Designing a minibinder against a Paraburkholderia ACT domain-containing protein

Target sequence: MAIHDHLTTTQIPVRFPDSRRELTVRAKIHGMRVAAVWQVLMSIAGDIENIRFATDQSQGYEEITISFAPTSFESLEAIVDRIKKIPWVADTVLC

Starting binder: MSITIKELLKELLEIESPDTIKFIIGMLAAFIAKKPPGSTFTIEFRGPDGKEITLTFNPGDIDKEELKEFLKLVEEREEEEEEEEEED

This is the structural model for those sequences.
């Protein structure tokens, strides 16, 4: 199976559709409006593999981290753009 | 999978808000509608006290009717909490 693996240095990938990525959404404590996040994520929810909910009392924020199976980067960019427009979102990071 | 979806969601209702649980139910419904049987979906919680809970599901562990039932349980718990507060 080793013959399958030399591709990563030759830029064969079509549009990076197979990259795993994480999206983190942060809001002030008690400011997270999960219904709004849900509405944005519904269109791509089938690609979600993990959701992590965390509260950071010391930093004063709540965060949701969503991990995606390999999926379209364009779809993720669209999701990020919609989330960044939500007024209560303090930070949005896509890795 | 170590426990049933109903058992997990009932435990989550003790430590998470109803809105968060509804979010999870919606994501699980979308997951089982689109993912092949071998896929997994994981939910992690880390509270302000550092307590962590991790839950992993397969599509075969989740039924759409079960998700509707879970949504009803969440709504019933919200109503029960409001009634208890009003009795104060």
């Amino acid at each position: 199976m080793a013959i399958h693996d030399h591709l990563t240095t030759t830029q064969i990938p079509v549009r990076f559709p197979d990259s795993r990525r994480e999206l983190t959404v942060r809001a002030k404590i008690h400011g997270m409006r999960v219904a709004a996040v849900w509405q944005v994520l519904m269109s791509i929810a089938g690609d979600i593999e993990n959701i992590r909910f965390a509260t950071d009392q010391s930093q004063g924020y709540e965060e949701i981290t969503i991990s995606f199976a390999p999926t379209s980067f364009e779809s993720l960019e669209a999701i990020v753009d919609r989330i960044k427009k939500i007024p209560w979102v303090a930070d949005t990071v896509l890795c | 999978m170590s426990i049933t979806i109903k058992e997990l969601l009932k435990e989550l209702l003790e430590i998470e808000s109803p809105d968060t649980i509804k979010f999870i139910i919606g994501m699980l419904a979308a997951f089982i509608a689109k993912k092949p049987p071998g896929s997994t979906f994981t939910i992690e919680f880390r509270g302000p006290d550092g307590k962590e809970i991790t839950l992993t599901f397969n599509p075969g562990d989740i039924d759409k009717e079960e998700l509707k039932e879970f949504l009803k349980l969440v709504e019933e718990r919200e109503e029960e909490e409001e009634e208890e507060e009003e009795e104060d």

All structures and binding changes described here are a model's predictions, not experimental observations.

How does F23H alter the way the binder recognises the target? F23, on the binder's second helix, rests against target V34, W38, L41, I51 and F53. Predicted recognition worsens greatly, and the variant cannot be placed reliably on the target. Histidine is smaller and more polar than phenylalanine, so it probably suits this hydrophobic patch poorly. The starting design remains the running best.

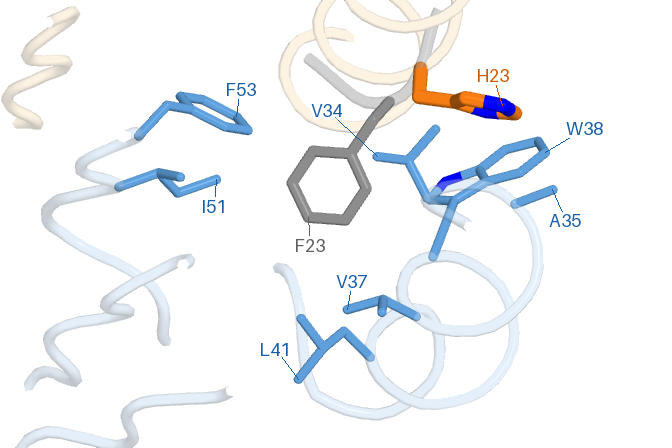
F23H laid onto the earlier design's pose near target V34, W38, L41, I51 and F53, with the old side chain gray, the new one orange and target residues blue. Throughout, dashed lines are the polar contacts of just the one model drawn; some don't hold up in repeat predictions, and the text doesn't count them.

After G26N+A30V+P48A, which way does binding go? On the binder's second helix, G26 only grazes target W38 and A30 meets target A45, while the loop residue P48 lies against target T55 and Q57. Predicted binding goes up. N26 now rests on W38, and V30 and A48 keep their predecessors' partners, although binder M27, K34 and K35 lose contact with target L41, G46 and D47, respectively. Fuller coverage of the target's helix may help, but no single replacement can take the credit. All three enter the running best.

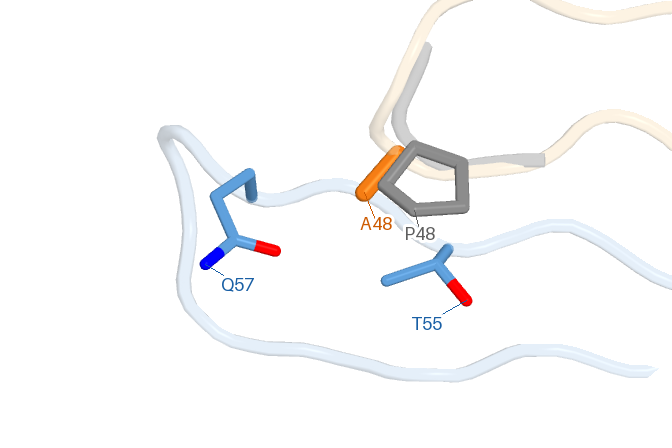
P48A beside target T55 and Q57.

What's the binding verdict on F23V+T42Y+F45Y? Binder F23 sits among target V34, V37, W38, L41 and I51. On the binder's first strand, T42 forms backbone hydrogen bonds with target E49, N50 and I51, and F45 touches target F53. The prediction is unfavorable: weaker binding, with no dependable binding position. Valine may leave the hydrophobic patch underfilled, or the tyrosines may disturb the paired strands, but these effects cannot be separated. The variant is dropped.

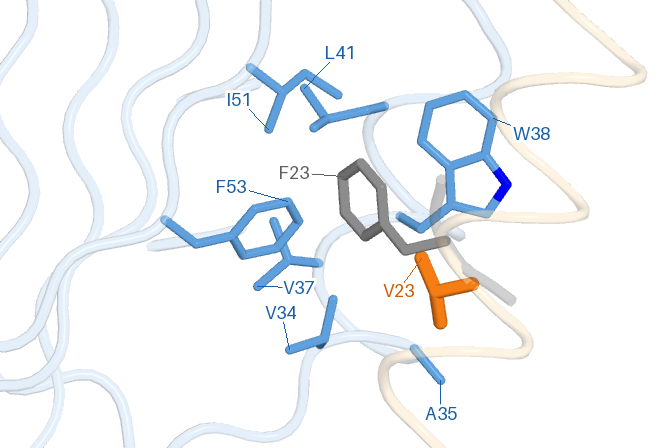
F23V among target V34, V37, W38, L41, I51 and F53.

What does F41Y+E44S+R46Y do to recognition? All three sit on the binder's first strand. F41 touches target I48, E49 and I51. E44 hydrogen-bonds to target N50 and lies against R52, and binder R46 touches target A54 near that same arginine. The backbones of E44 and R46 also pair with the target's strand. Modelled recognition becomes far worse, and the model finds no convincing complex. A hydroxyl group near the hydrophobic I48 and I51 could be costly, though any of the replacements might be responsible. None is kept.

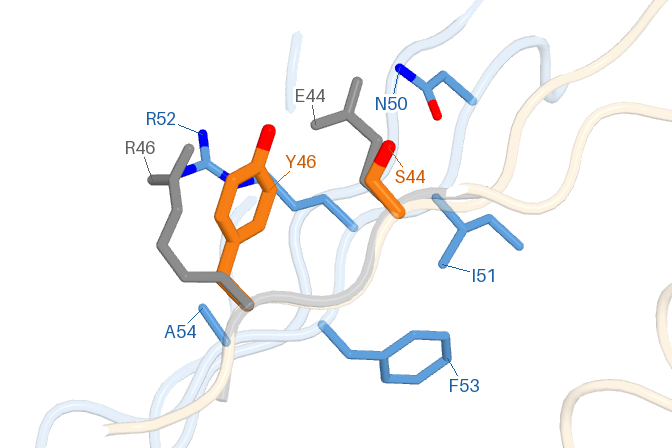
R46Y and E44S along target N50, I51, R52, F53 and A54.

Does binding rise, fall or hold with E44K? The binder's glutamate hydrogen-bonds to target N50 and lies alongside R52, while its backbone bonds to I51 and F53. Predicted binding falls. Lysine preserves the backbone pairing and still touches R52, but the bond to N50 disappears. The likely problem is a positive charge placed directly beside the target's arginine. The running best keeps E44.

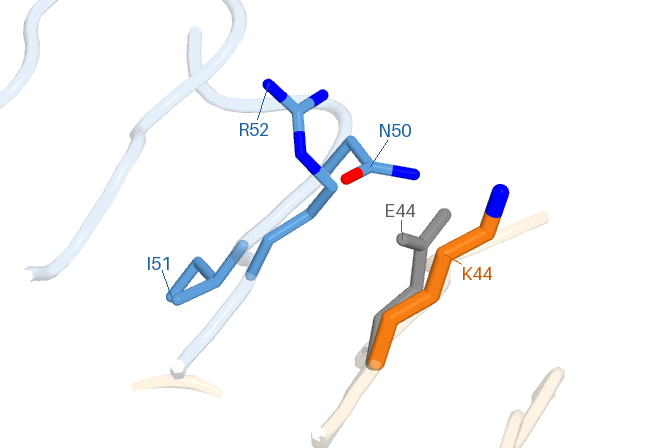
E44K next to target N50, I51 and R52.

What's the verdict on V30S+F41T+E44D? Binder V30 touches target A45, F41 covers target I48, E49 and I51, and E44 engages target N50 and R52. It is indifferent: no real change in computed binding. S30 meets target W38 instead, T41 only brushes I48 and E49, and D44 keeps the glutamate's interactions. Binder K34 and K35 gain hydrogen bonds to the backbone of target M42 and I48, while binder T20 loses target F53 and F23 loses target V37 and L41. The gains and losses may cancel, and the running best stands.

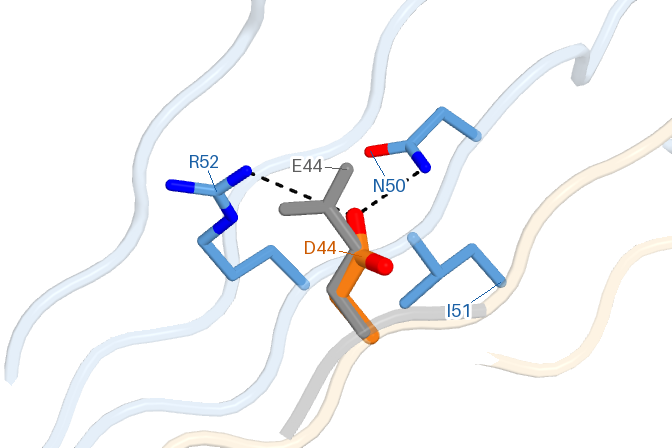
E44D next to target N50, I51 and R52.

How does recognition respond to E44V, which replaces the binder side chain that bonds to target N50 and flanks R52? Predicted recognition is essentially unchanged. Valine gives up the N50 bond but retains the backbone pairing and the contact with R52. Binder E52 now forms a salt bridge with target R52, and binder A48 loses target T55. Valine suits a strand, and the new salt bridge may compensate. Since lysine also lost the N50 bond, its poorer showing more likely reflects its charge. E44 stays.

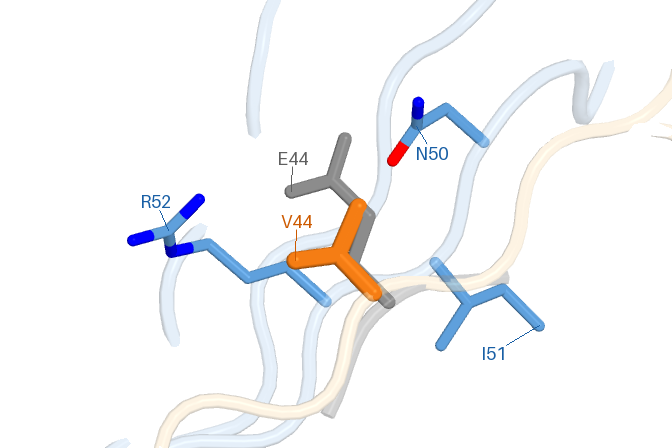
E44V next to target N50, I51 and R52.

Which way does binding move after F23L, at the binder's helical position facing target V34, V37, W38, L41 and I51? It goes down in the prediction, and the variant has no well-defined place on the target. Leucine is hydrophobic, so oiliness alone seems insufficient. Together with the histidine result, this suggests that the patch needs the size and flat, nonpolar face of phenylalanine. F23 is retained.

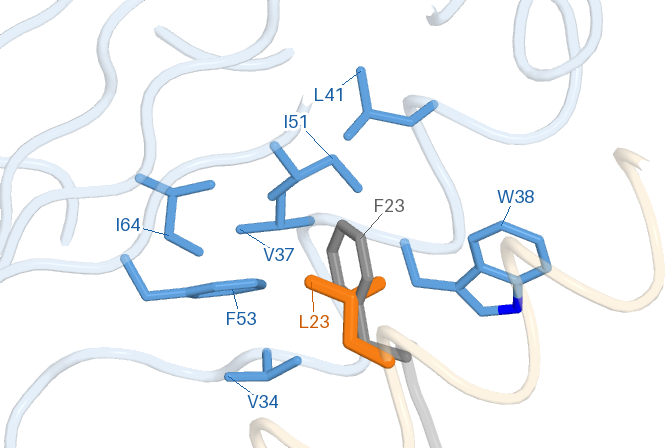
F23L among target V34, V37, W38, L41, I51, F53 and I64.

What's the binding verdict on F41L, where the binder's first strand meets target I48, E49 and I51? Very favorable: predicted binding is much stronger. The leucine still touches I48 and E49 but no longer reaches I51, so added contact does not explain the gain. A smaller hydrophobic side chain may let the strand and helix settle more comfortably against the target. Threonine is smaller too, but it is polar and was tried only alongside other replacements. F41L joins the running best.

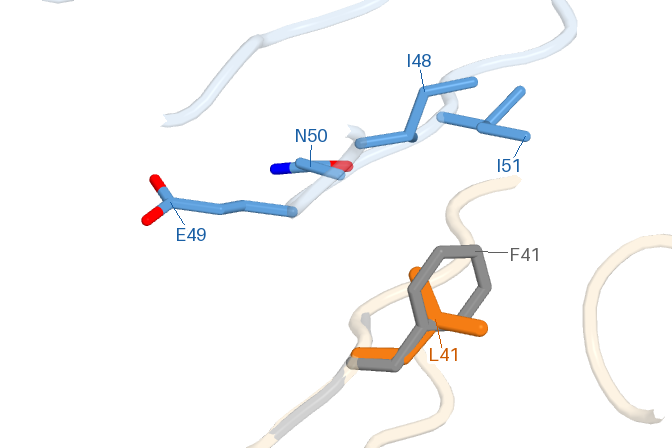
F41L beside target I48, E49, N50 and I51.

How does N26R affect recognition, given that the binder's asparagine rests on target W38? Computed recognition stays about the same. Arginine lies against the same tryptophan and finds no new partner. Although arginine can interact well with aromatic rings, this position appears to accept either polar side chain. N26 remains.

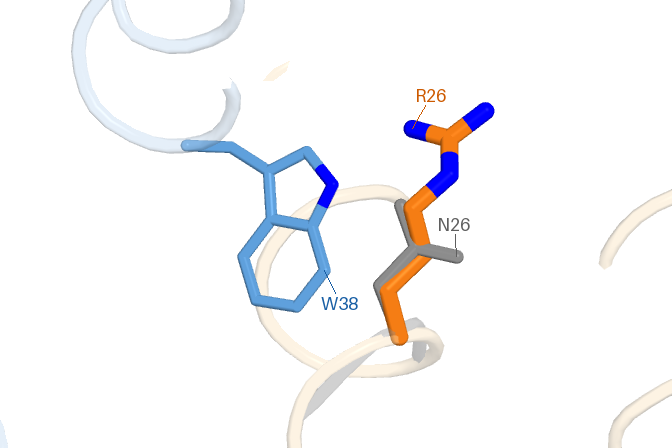
N26R beside target W38.

After R46V, does binding go up, down or neither? Binder R46 pairs through its backbone with target F53 and T55, touches A54, and holds its positive charge near target R52. Predicted binding stays level. Valine keeps the backbone bonds and the A54 contact while removing the like-charge pairing, and binder I43 gains contact with target I51. The repulsion was perhaps mild, since a flexible, exposed arginine can turn away. The replacement is not carried forward.

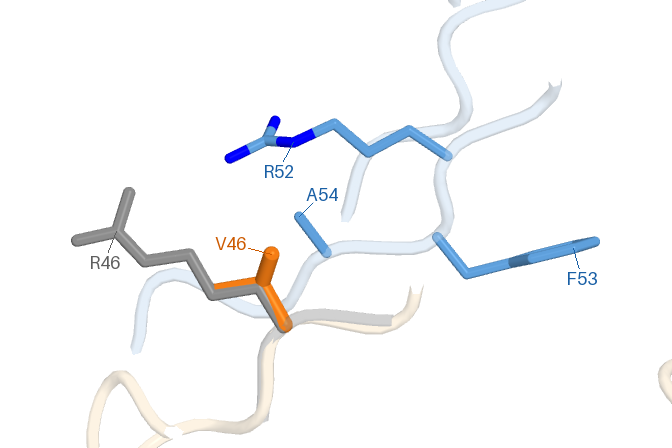
R46V near target R52, F53 and A54.

What's the verdict on D19E, at a position early in the binder's second helix that only skims target V34 and A35? Indifferent: expected binding hardly changes. The longer glutamate settles against both residues and hydrogen-bonds to the backbone of V34. A bond at the rim of an interface competes with water, which may be why it adds so little. The running best keeps D19.

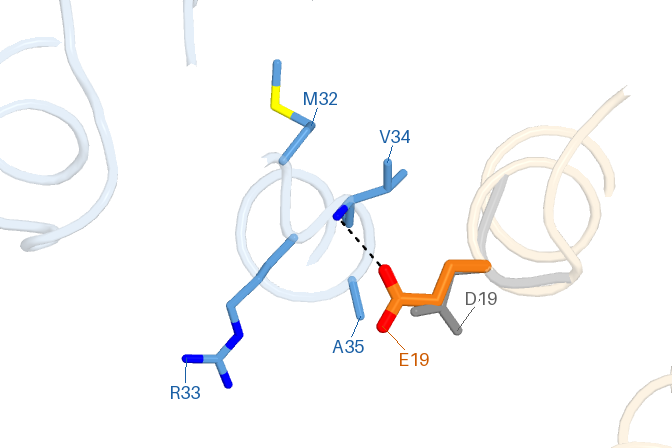
D19E near target M32, R33, V34 and A35.

How does F45L change recognition, when F45 on the binder's first strand leans on target F53? Modelled recognition is about the same. Leucine still touches F53, although binder I43 no longer does. Unlike position 23, this position seems to manage with a hydrophobic side chain that has no ring. F45 stays in place.

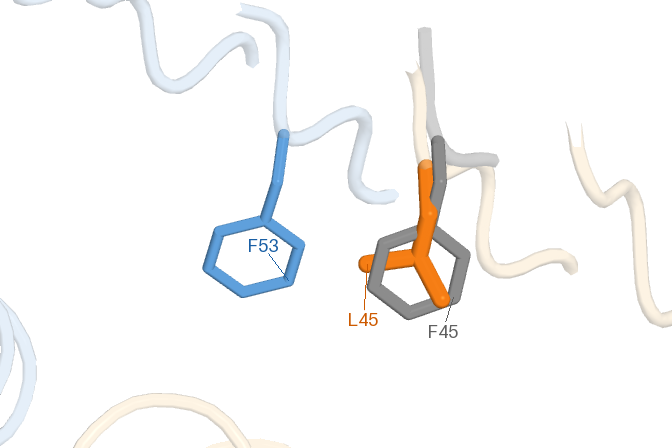
F45L beside target F53.

Where does binding go with F70V, at a position in the binder's third helix that has no lasting contact with the target? Predicted binding goes up. Valine makes no steady contact either, so the interface contacts offer no explanation. The smaller side chain might alter the binder's own packing and thereby how it presents its binding face. F70V is added to the running best.

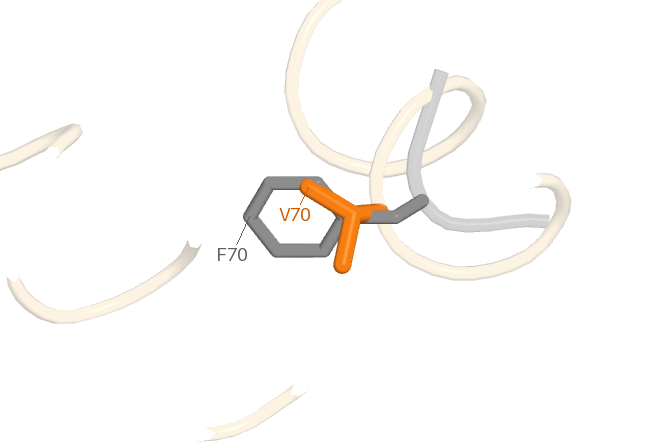
F70V, with no target residue close enough to be drawn.

What's the binding verdict on T20Y, where the binder's second helix touches target F53? Unfavorable: predicted binding weakens. Tyrosine keeps F53 and also reaches target V34, and binder V30 gains contact with target W38. Those additions do not account for the decline, but the bulky ring may crowd the region that binder F23 occupies. T20 is kept.

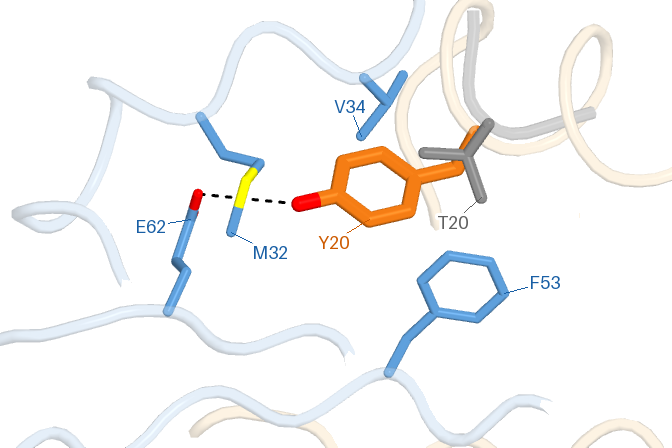
T20Y near target M32, V34, F53 and E62.

How does R46V alter recognition now that the binder carries V70? Binder R46 still touches target A54, sits near R52 and pairs with the backbone of F53 and T55. Predicted recognition is again essentially unchanged. Valine preserves the pairing and the A54 contact, which supports the idea that the backbone matters more here than the charge. The running best is unaltered.

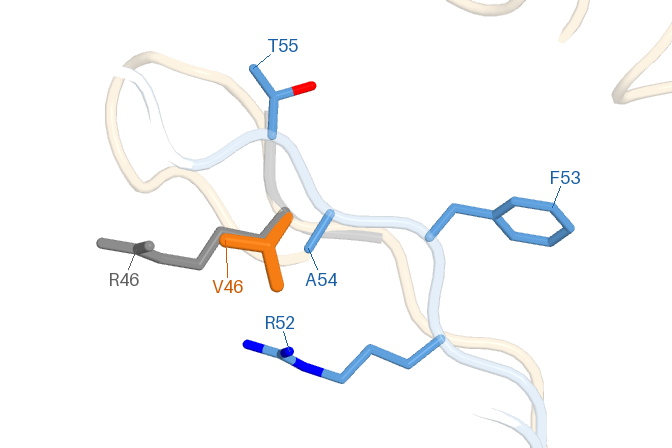
R46V along target R52, F53, A54 and T55.

The best design overall carries G26N+A30V+P48A+F41L+F70V. It has a confidently modelled interface and is predicted to bind far better than the starting design.

Final binder: MSITIKELLKELLEIESPDTIKFIINMLAVFIAKKPPGSTLTIEFRGADGKEITLTFNPGDIDKEELKEVLKLVEEREEEEEEEEEED

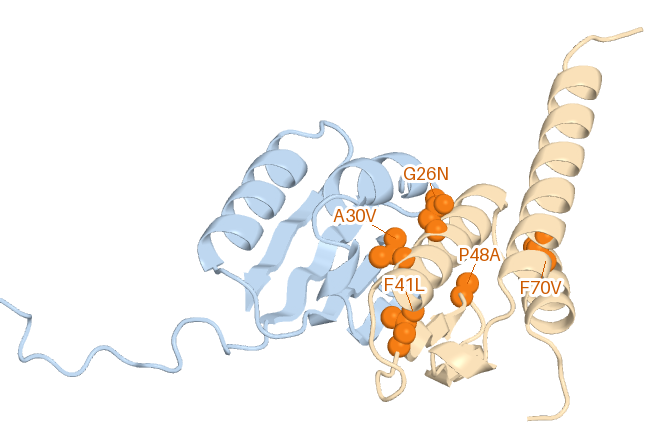
The whole final complex, with the target pale blue, the binder pale orange and the side chains that differ from the start shown as orange spheres.

What does this target want from a binder? The predictions favor a helix covering its hydrophobic face and a strand pairing with its own. On the helix, they favor phenylalanine at binder position 23, against target V34, V37, W38, L41, I51 and F53, supported by binder I24 and M27. A modest side chain such as threonine suits position 20. N26 and V30, which meet target W38 and A45, were favored as a group with binder A48.

On the strand, the backbone of binder positions 42, 44 and 46 pairs with target E49, I51, F53 and T55. The predictions clearly prefer leucine to phenylalanine at binder position 41, and accept either at 45, against target F53. Position 44 can hold glutamate, which bonds to target N50 and forms a salt bridge with R52 in the final model, or a neutral valine. Position 46 takes arginine or valine. Away from the interface, valine is preferred to phenylalanine at 70.

The predictions argue against a smaller or more polar residue at binder position 23, a bulky ring at 20, and a positive charge at 44. They also caution against judging a replacement by its new contacts, since D19E and T20Y add contacts without improving predicted binding, while F41L improves it despite giving one up.